The target is the medium/long-chain acyl-CoA thioesterase YigI.

Target sequence: MSDGSYLRSQPDEKYLIRDETGTQTLIGYVVDVSDGVHGRCYLDVGPQHTNRHNVLHGGVATCMLDNACGCTGSLTVDPSGRAPFLTVSMTTHFIAPGRPGRVWATGTVKGGGRSILYIDAVLEHEDGTVIATSTGVFKRVPQEKLT

Starting antibody Fv, numbered sequentially along each chain: VH: QVQLPESGPRLVKPSETLSLTCSVSGEPSEYNIRYATWIRQHPGKGLEWIGNIFGGGITNYSPSLKTRLTISIDTSKNQFYLRLNSATAADTAVYYCAREGNEPGSSRYTDYYSFVWGQGTTVTVSS VL: DIVMTQSPLSLPVTPGEPASISCRSSQSSPLGLGFDDLDWYLQKPGQSPQLLIYLESILASGVPDRFSGSGSGTYFTLKISRVEAEDVGVYYCMQEQPGSETFGQGTKVEIK

Folding the sequences together gives this model.
Amino acid sequence: MSDGSYLRSQPDEKYLIRDETGTQTLIGYVVDVSDGVHGRCYLDVGPQHTNRHNVLHGGVATCMLDNACGCTGSLTVDPSGRAPFLTVSMTTHFIAPGRPGRVWATGTVKGGGRSILYIDAVLEHEDGTVIATSTGVFKRVPQEKLT
Amino acid sequence: QVQLPESGPRLVKPSETLSLTCSVSGEPSEYNIRYATWIRQHPGKGLEWIGNIFGGGITNYSPSLKTRLTISIDTSKNQFYLRLNSATAADTAVYYCAREGNEPGSSRYTDYYSFVWGQGTTVTVSS
Amino acid sequence: DIVMTQSPLSLPVTPGEPASISCRSSQSSPLGLGFDDLDWYLQKPGQSPQLLIYLESILASGVPDRFSGSGSGTYFTLKISRVEAEDVGVYYCMQEQPGSETFGQGTKVEIK
């Protein structure tokens, strides 16, 4: 049983990353590095995020999980949460419908080394209801290799 | 300025535990060790990886040492530790610690492959 | 088990001449993202190892540009375009795989 108390805290603005990328600006999720180990992001789900059935779009859910994993990987390098990681592979299992309101994705390192990491993530409503889970492989790269 | 002095007993009796501490000194303490590794070098030989720790306590150990080895970190003290149980003369070596991890907010800490080695400490296992 | 094999193991050099060291891995670096987790270290006499090159080709901060690295997959090369006296020591390649780090046996570079 997860303890949902950490999901209900108001994020401290100094630990939030907003508008870093075009995808983040377009979708509207916010990255939270305050934990220092588990990267997480939240999204206030509204009509722009739902499918024709008023349920969180599976692609948006996957984007949230991917960013939580990337942030988690970055936190193994430094506390800013900004070290570059690329997704190598990711598998998502959709468990329950995502509904309007705030959702949180949280990553956990499961293994690996300094440059290749196995990271799982969970997407939840604020009441702890699981929407989706993921497993994935992520690779750290220096900035100069990304150009 | 970041420094990685290794400390611990230089002479260890057979069957006892080899224990070393690697301390990070310098600026600033809010930015803790994120990845650390232990390497040893037997007299006249090359470098041998022992094990590492990263990601909030995830460890990997060399298979040949795994059953005797514990690596841990205390981020509040900026220290990481090596324990090698049941020491033998074959464990006599120079022991190095090394870290990778960057200070936030500068181009230096965004150099994710900056690797700082300690000066090494010689550990002798004999009666 | 990963084995890293360096060649040559001993390399006598004359200052001003080029030098080349190779490193062969028994196993390629995982995941085909166009870069490899191979490092080169120099241990000068009486000193701790120092990083020269990471990700097969990127020079570490402060390393002179006479050093270069190349290669991919299982075969990697360190080159010194013009050897200087301060370049003597033992050169090690190291490959990181998930859960392990593996060093080559070392190449001793010395002035003849």

The structures here are computed rather than measured, so every effect on binding is a prediction.

## Round 1: VL Gly32 and Glu96

What does VL G32S/E96D do? Gly32 in CDR-L1 has no lasting contact, while Glu96 in CDR-L3 lies against the target's Arg114, forming a salt bridge and a backbone hydrogen bond.

The variant outperforms the start in silico and becomes the incumbent. The shorter Asp96 keeps only the salt bridge, and Ser32 grazes the target's Lys139. VH gains contacts with target Gly111, Gly113 and Pro142, so the Fv may sit better, though neither replacement can be credited alone.

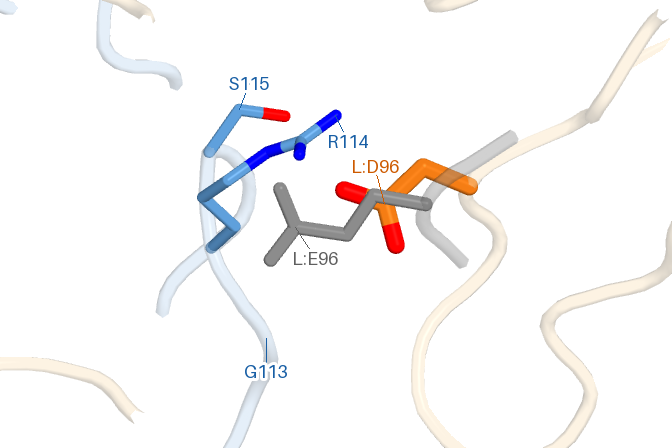
VL E96D near target Gly113, Arg114 and Ser115, with the old side chain gray, the new one orange and the target blue. Only one of the repeated predictions is pictured each time, with dashes for its possible hydrogen bonds; only those that persist from model to model count as bonds in the text.

## Round 2: VH Tyr35 and Tyr113

How does VH Y35F/Y113D fare? Tyr35 in CDR-H1 rests on the target's Gly113 and Arg114, and Tyr113 in CDR-H3 also meets that arginine.

The modelled interaction gets stronger, and both replacements carry forward. Phe35 keeps the same contacts, suggesting the hydroxyl is dispensable, while Asp113 holds none. VH Arg34 and Tyr112 gain hydrogen bonds to target Arg114, which may outweigh the loss of VL Asp96's salt bridge.

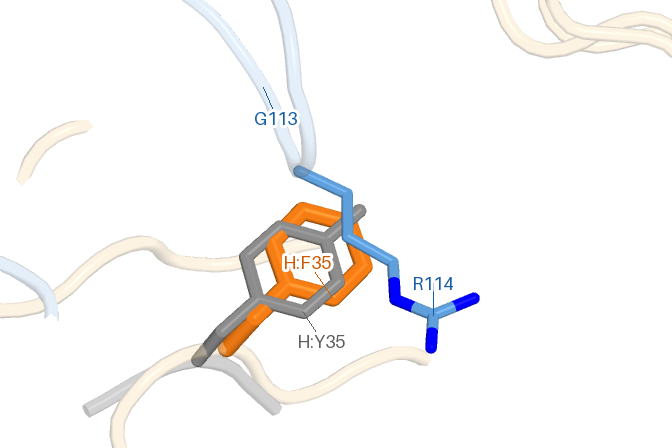
VH Y35F beside target Gly113 and Arg114.

## Round 3: VL Leu33

What comes of VL L33Y? This CDR-L1 leucine lies across the target's strand residues Leu86, Val88 and Lys139.

The modelled interaction is about the same, so the incumbent stays. Tyr33 keeps Leu86 and Val88 and trades Lys139 for Thr87, hydrogen bonding to its backbone. This greasy patch seems to accept either side chain.

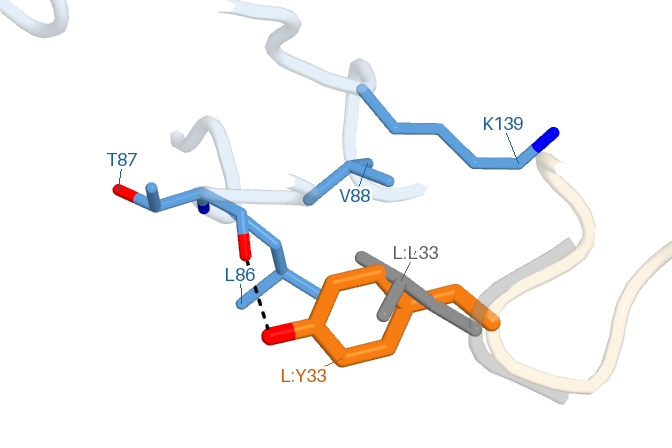
VL L33Y with target Leu86, Thr87, Val88 and Lys139.

## Round 4: VH Gly101

What about VH G101W? Gly101 in CDR-H3 makes no persistent contact with the target.

By the model, this variant is more likely to bind, and it takes over as incumbent. Trp101 makes no lasting contact either, but VH Arg34 shifts its hydrogen bonding to the backbone of target Gly36 and Leu75. The bulky ring may act indirectly, by shaping the binder's loops.

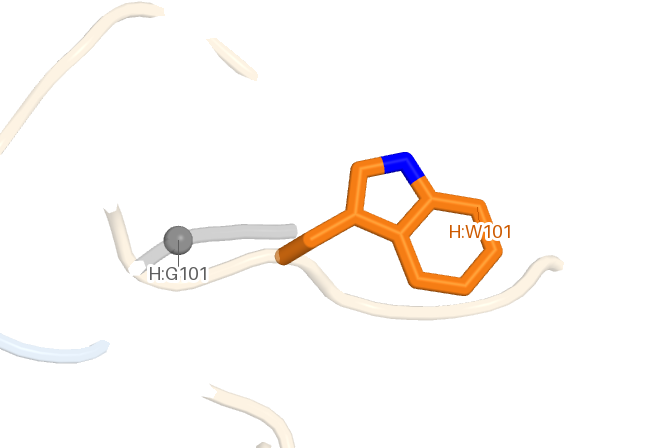
VH G101W, with no target residue close enough to draw.

## Round 5: VH Arg34 and VL Asp37

What follows from VH R34N with VL D37N? Arg34 in CDR-H1 bonds to the backbone of the target's Gly36 and Leu75 and leans on Thr76, Asp78 and Pro79. Asp37 in CDR-L1 forms a salt bridge with target Lys139.

The pair is inferior by the score. Asn34 keeps the hydrogen bonds but no longer reaches Asp78 or Pro79, and neutral Asn37 gives up the salt bridge. Either loss could contribute.

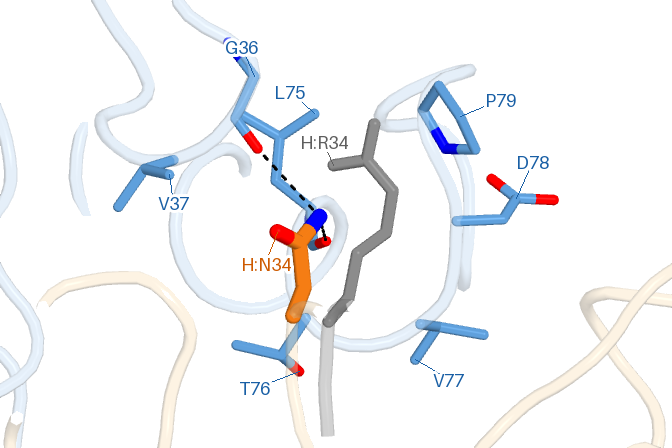
VH R34N near target Gly36 and Leu75 through Pro79.

## Round 6: VH Pro104

How does VH P104I play out? This CDR-H3 proline has no regular partner on the target.

The modelled interaction gets much weaker. Ile104 finds no partner either, while VH Asn52 and Tyr112 lose hydrogen bonds to target Gly112 and Ser115. Proline restricts the backbone, so it may hold the loop in a useful shape.

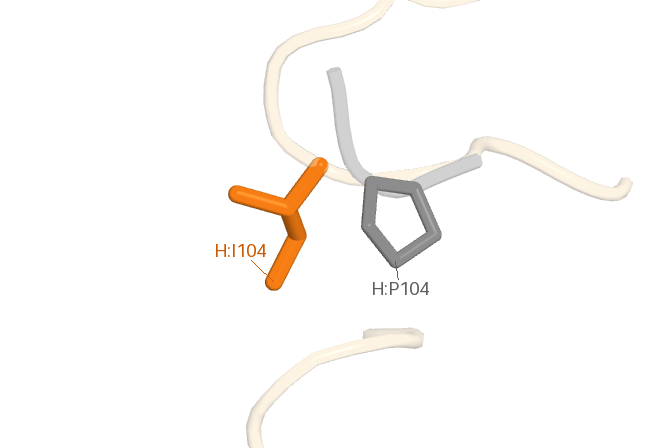
VH P104I, with no target residue within drawing range.

## Round 7: VH Arg34 and Tyr109

What happens with VH R34N/Y109K? Arg34 spans the target's Gly36 and the Leu75 to Pro79 stretch. Tyr109 in CDR-H3 covers target Arg82, Ala83 and Pro84 and hydrogen bonds to Gln143.

The design underperforms the incumbent in silico by a wide margin. Asn34 only brushes Thr76 and Val77, and Lys109 only Val77. Lysine lacks a flat ring and may be repelled by Arg82, but its share of the loss is unclear.

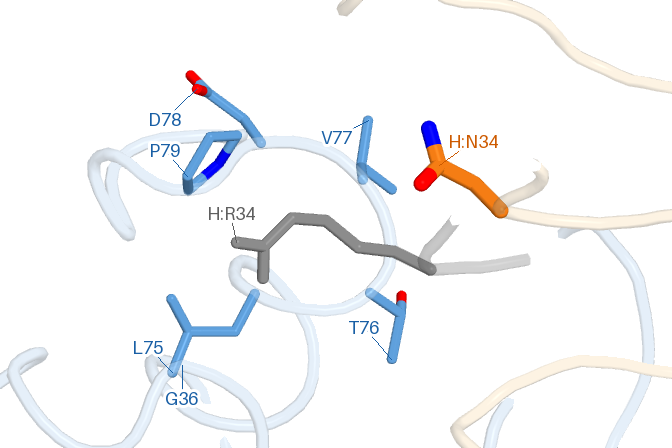
VH R34N with target Gly36, Leu75, Thr76, Asp78 and Pro79.

## Round 8: VH Arg34

What does VH R34N do alone? The arginine bonds to the target's Gly36 and Leu75 and lies along Thr76, Asp78 and Pro79.

The variant is far less likely to bind, by the model. Asn34 retains just a glancing contact with Thr76. This replacement suffices for a large loss, probably because asparagine is too short to cover both the helix end and the following loop.

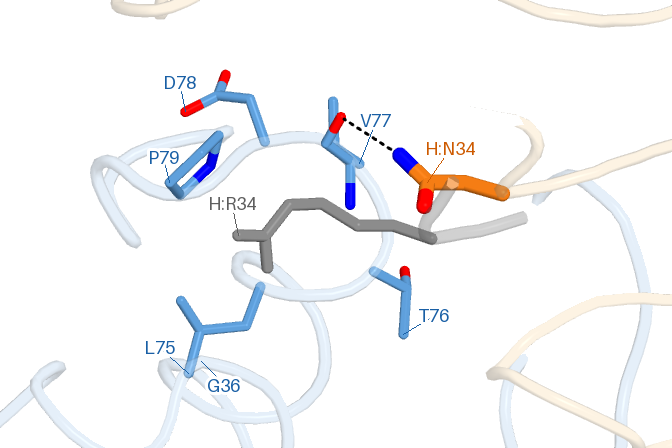
VH R34N alongside target Gly36 and Leu75 through Pro79.

## Round 9: VH Ser106

Where does VH S106L lead? Ser106 in CDR-H3 has no sustained contact with the target.

The modelled interaction gets weaker. Leu106 reaches target Tyr15 and Pro79, and its backbone bonds to Arg82, but VH Arg108 and Thr110 lose their contacts with target Ser80 and Val77. The new contacts may come at the cost of displacing the loop.

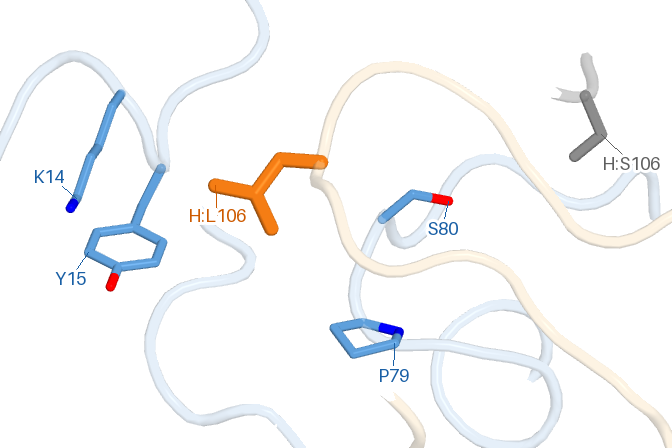
VH S106L near target Lys14, Tyr15, Pro79 and Ser80, with the old binder overlaid on the new pose.

## Round 10: VL Ser32

What is the effect of VL S32R? Ser32 sits in light contact with the target's Lys139.

The result is far inferior by the score. The backbones of Arg32 and VL Leu31 bond to Lys139, while VH Tyr109 loses its bond to target Gln143. A positive charge beside a lysine is a plausible liability, though the contacts do not establish the cause.

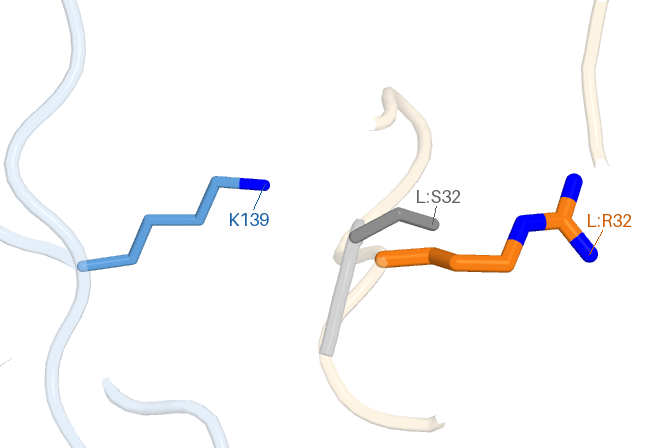
VL S32R beside target Lys139.

## Round 11: VH Arg34 and Asn102

How does VH R34N/N102V compare? Arg34 engages the target's Gly36, Leu75, Thr76, Asp78 and Pro79, while Asn102 in CDR-H3 skims Asp78.

By the model, the pair is much less likely to bind. Val102 settles against Pro79, but Asn34 merely grazes target Val37. The new hydrophobic contact apparently cannot make up for the missing arginine.

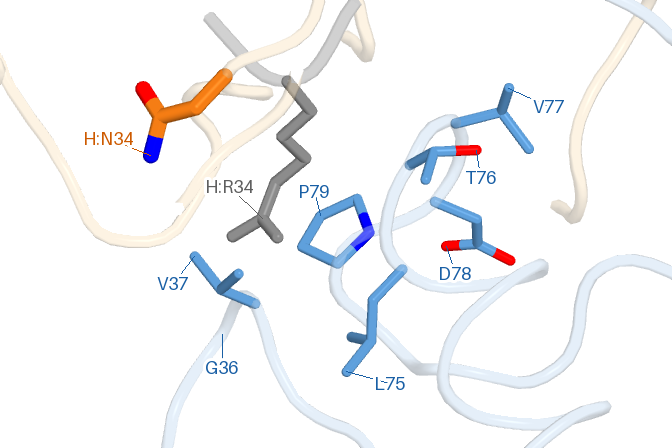
VH R34N with target Gly36, Val37 and Leu75 through Pro79.

## Round 12: VH Asn52

What does VH N52T bring? Asn52 in CDR-H2 hydrogen bonds to the backbone of the target's Gly112.

The variant underperforms heavily in silico. Thr52 loses touch with the target, and VH Arg34 slips off target Asp78 and Pro79. Threonine is polar too, but probably too short to reach this exposed backbone.

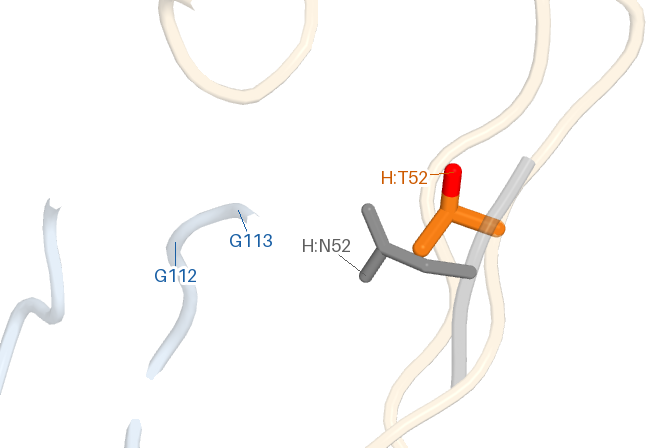
VH N52T near target Gly112 and Gly113.

## Round 13: VH Phe54

What happens with VH F54L? This CDR-H2 ring nestles among the target's Thr76, Val109, Gly112 and Leu117.

The design is inferior by the score. Leu54 meets only target Gly113, and VH Arg34 loses its bonds to target Gly36 and Leu75. Hydrophobicity alone seems insufficient where a broad ring can bridge these residues.

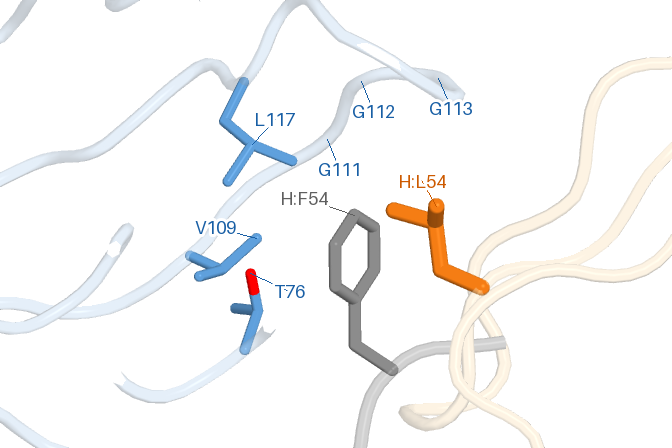
VH F54L among target Thr76, Val109, Gly112, Gly113 and Leu117.

## Round 14: VH Arg34 and Phe115

What comes of VH R34N/F115E? Arg34 contacts the target's Gly36 and the region from Leu75 to Pro79, and Phe115 in CDR-H3 lies against target Arg114.

The modelled interaction gets far weaker. Asn34 just skims Thr76 and Asp78, and Glu115 forms no salt bridge or other lasting contact. Since R34N alone costs so much, the glutamate's own effect is unresolved.

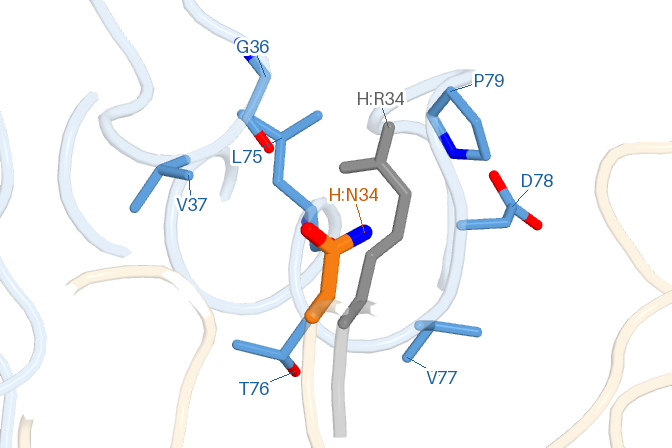
VH R34N near target Gly36, Thr76, Asp78 and Pro79.

## Round 15: VH Phe54 and Tyr109

How does VH F54L/Y109L fare? Phe54 touches the target's Thr76, Val109, Gly112 and Leu117. Tyr109 rests on target Arg82 through Pro84 and bonds to Gln143.

The pair is far inferior by the score. Leu54 contacts only Gly112 and Gly113, while Leu109 keeps Arg82 and Ala83 but loses Pro84 and Gln143. The drop exceeds that of F54L alone, suggesting the tyrosine's ring or hydroxyl also helps.

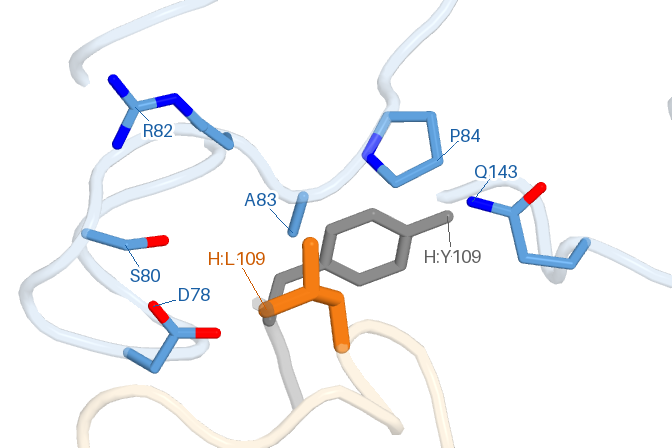
VH Y109L with target Arg82, Ala83, Pro84 and Gln143.

## Round 16: VH Ile58

What about VH I58A? Ile58 in CDR-H2 lightly brushes the target's strand at Val109, Lys110 and Gly111.

The variant outperforms the incumbent in silico and replaces it. Ala58 sits against Val109 and Lys110, and VH Phe54 gains target Gly111, although some CDR-H3 contacts lapse. The smaller side chain likely lets CDR-H2 approach the strand more closely.

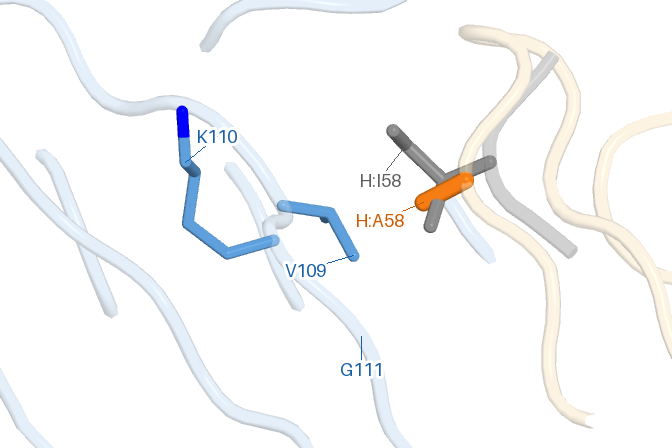
VH I58A beside target Val109, Lys110 and Gly111.

## Round 17: VH Gly105 and Thr110

What does VH G105D/T110K do? In CDR-H3, Gly105 has no lasting contact and Thr110 grazes the target's Pro84 and Gln143.

The variant is about as likely to bind, by the model, and the incumbent stays. Asp105 finds no partner. The backbone of Lys110 bonds to target Asp78, while VH Asp111 loses its bond to target Arg140, perhaps an even trade.

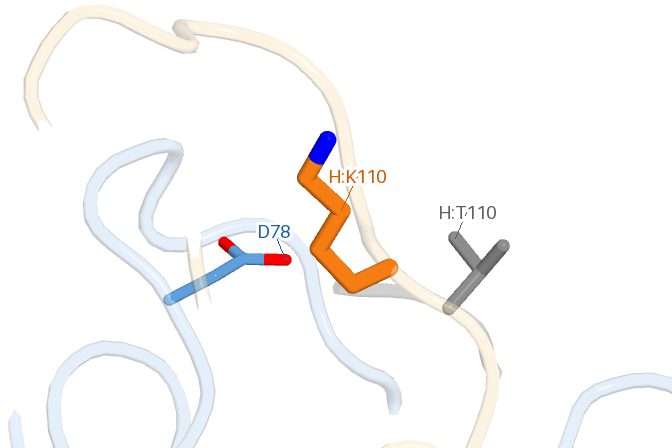
VH T110K near target Asp78, with the old binder overlaid on the new pose.

## What YigI wants from a binder

The best design, from round 16, carries VH Y35F/I58A/G101W/Y113D and VL G32S/E96D. It is far superior to the start by the score, with a confidently predicted interface.

Final sequence: VH: QVQLPESGPRLVKPSETLSLTCSVSGEPSEYNIRFATWIRQHPGKGLEWIGNIFGGGATNYSPSLKTRLTISIDTSKNQFYLRLNSATAADTAVYYCAREWNEPGSSRYTDYDSFVWGQGTTVTVSS VL: DIVMTQSPLSLPVTPGEPASISCRSSQSSPLSLGFDDLDWYLQKPGQSPQLLIYLESILASGVPDRFSGSGSGTYFTLKISRVEAEDVGVYYCMQDQPGSETFGQGTKVEIK

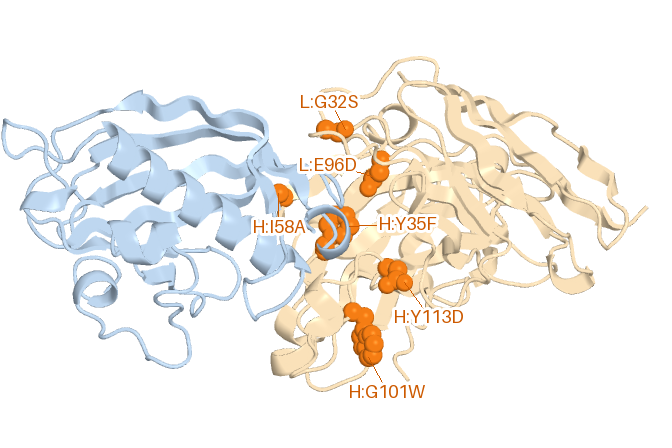
The final complex, with the target pale blue, the binder pale orange and side chains that differ from the start as orange spheres.

The predictions favor a long arginine at VH 34, reaching from the target's Gly36 and Leu75 to Pro79. Around the target's glycine-rich Gly111 to Gly113 stretch, they favor a close fit: aromatic rings at VH 35 and 54, asparagine at VH 52 to bond the backbone, and a small side chain at VH 58.

The target's basic residues are met by acids and rings. VH Glu100 pairs with target Arg114 and Arg140, VL Asp37 pairs with target Lys139, and VH Tyr109, Tyr112 and Phe115 lie against arginines, though none of these was tested alone. The target's Leu86 and Val88 accept leucine or tyrosine at VL 33.

The models also favor VH Trp101 and Pro104, which may support the loops without touching the target. They argue against shortening VH 34, 52 or 54, placing arginine at VL 32, or enlarging VH Ser106 to leucine, since extra contacts alone do not ensure stronger predicted binding.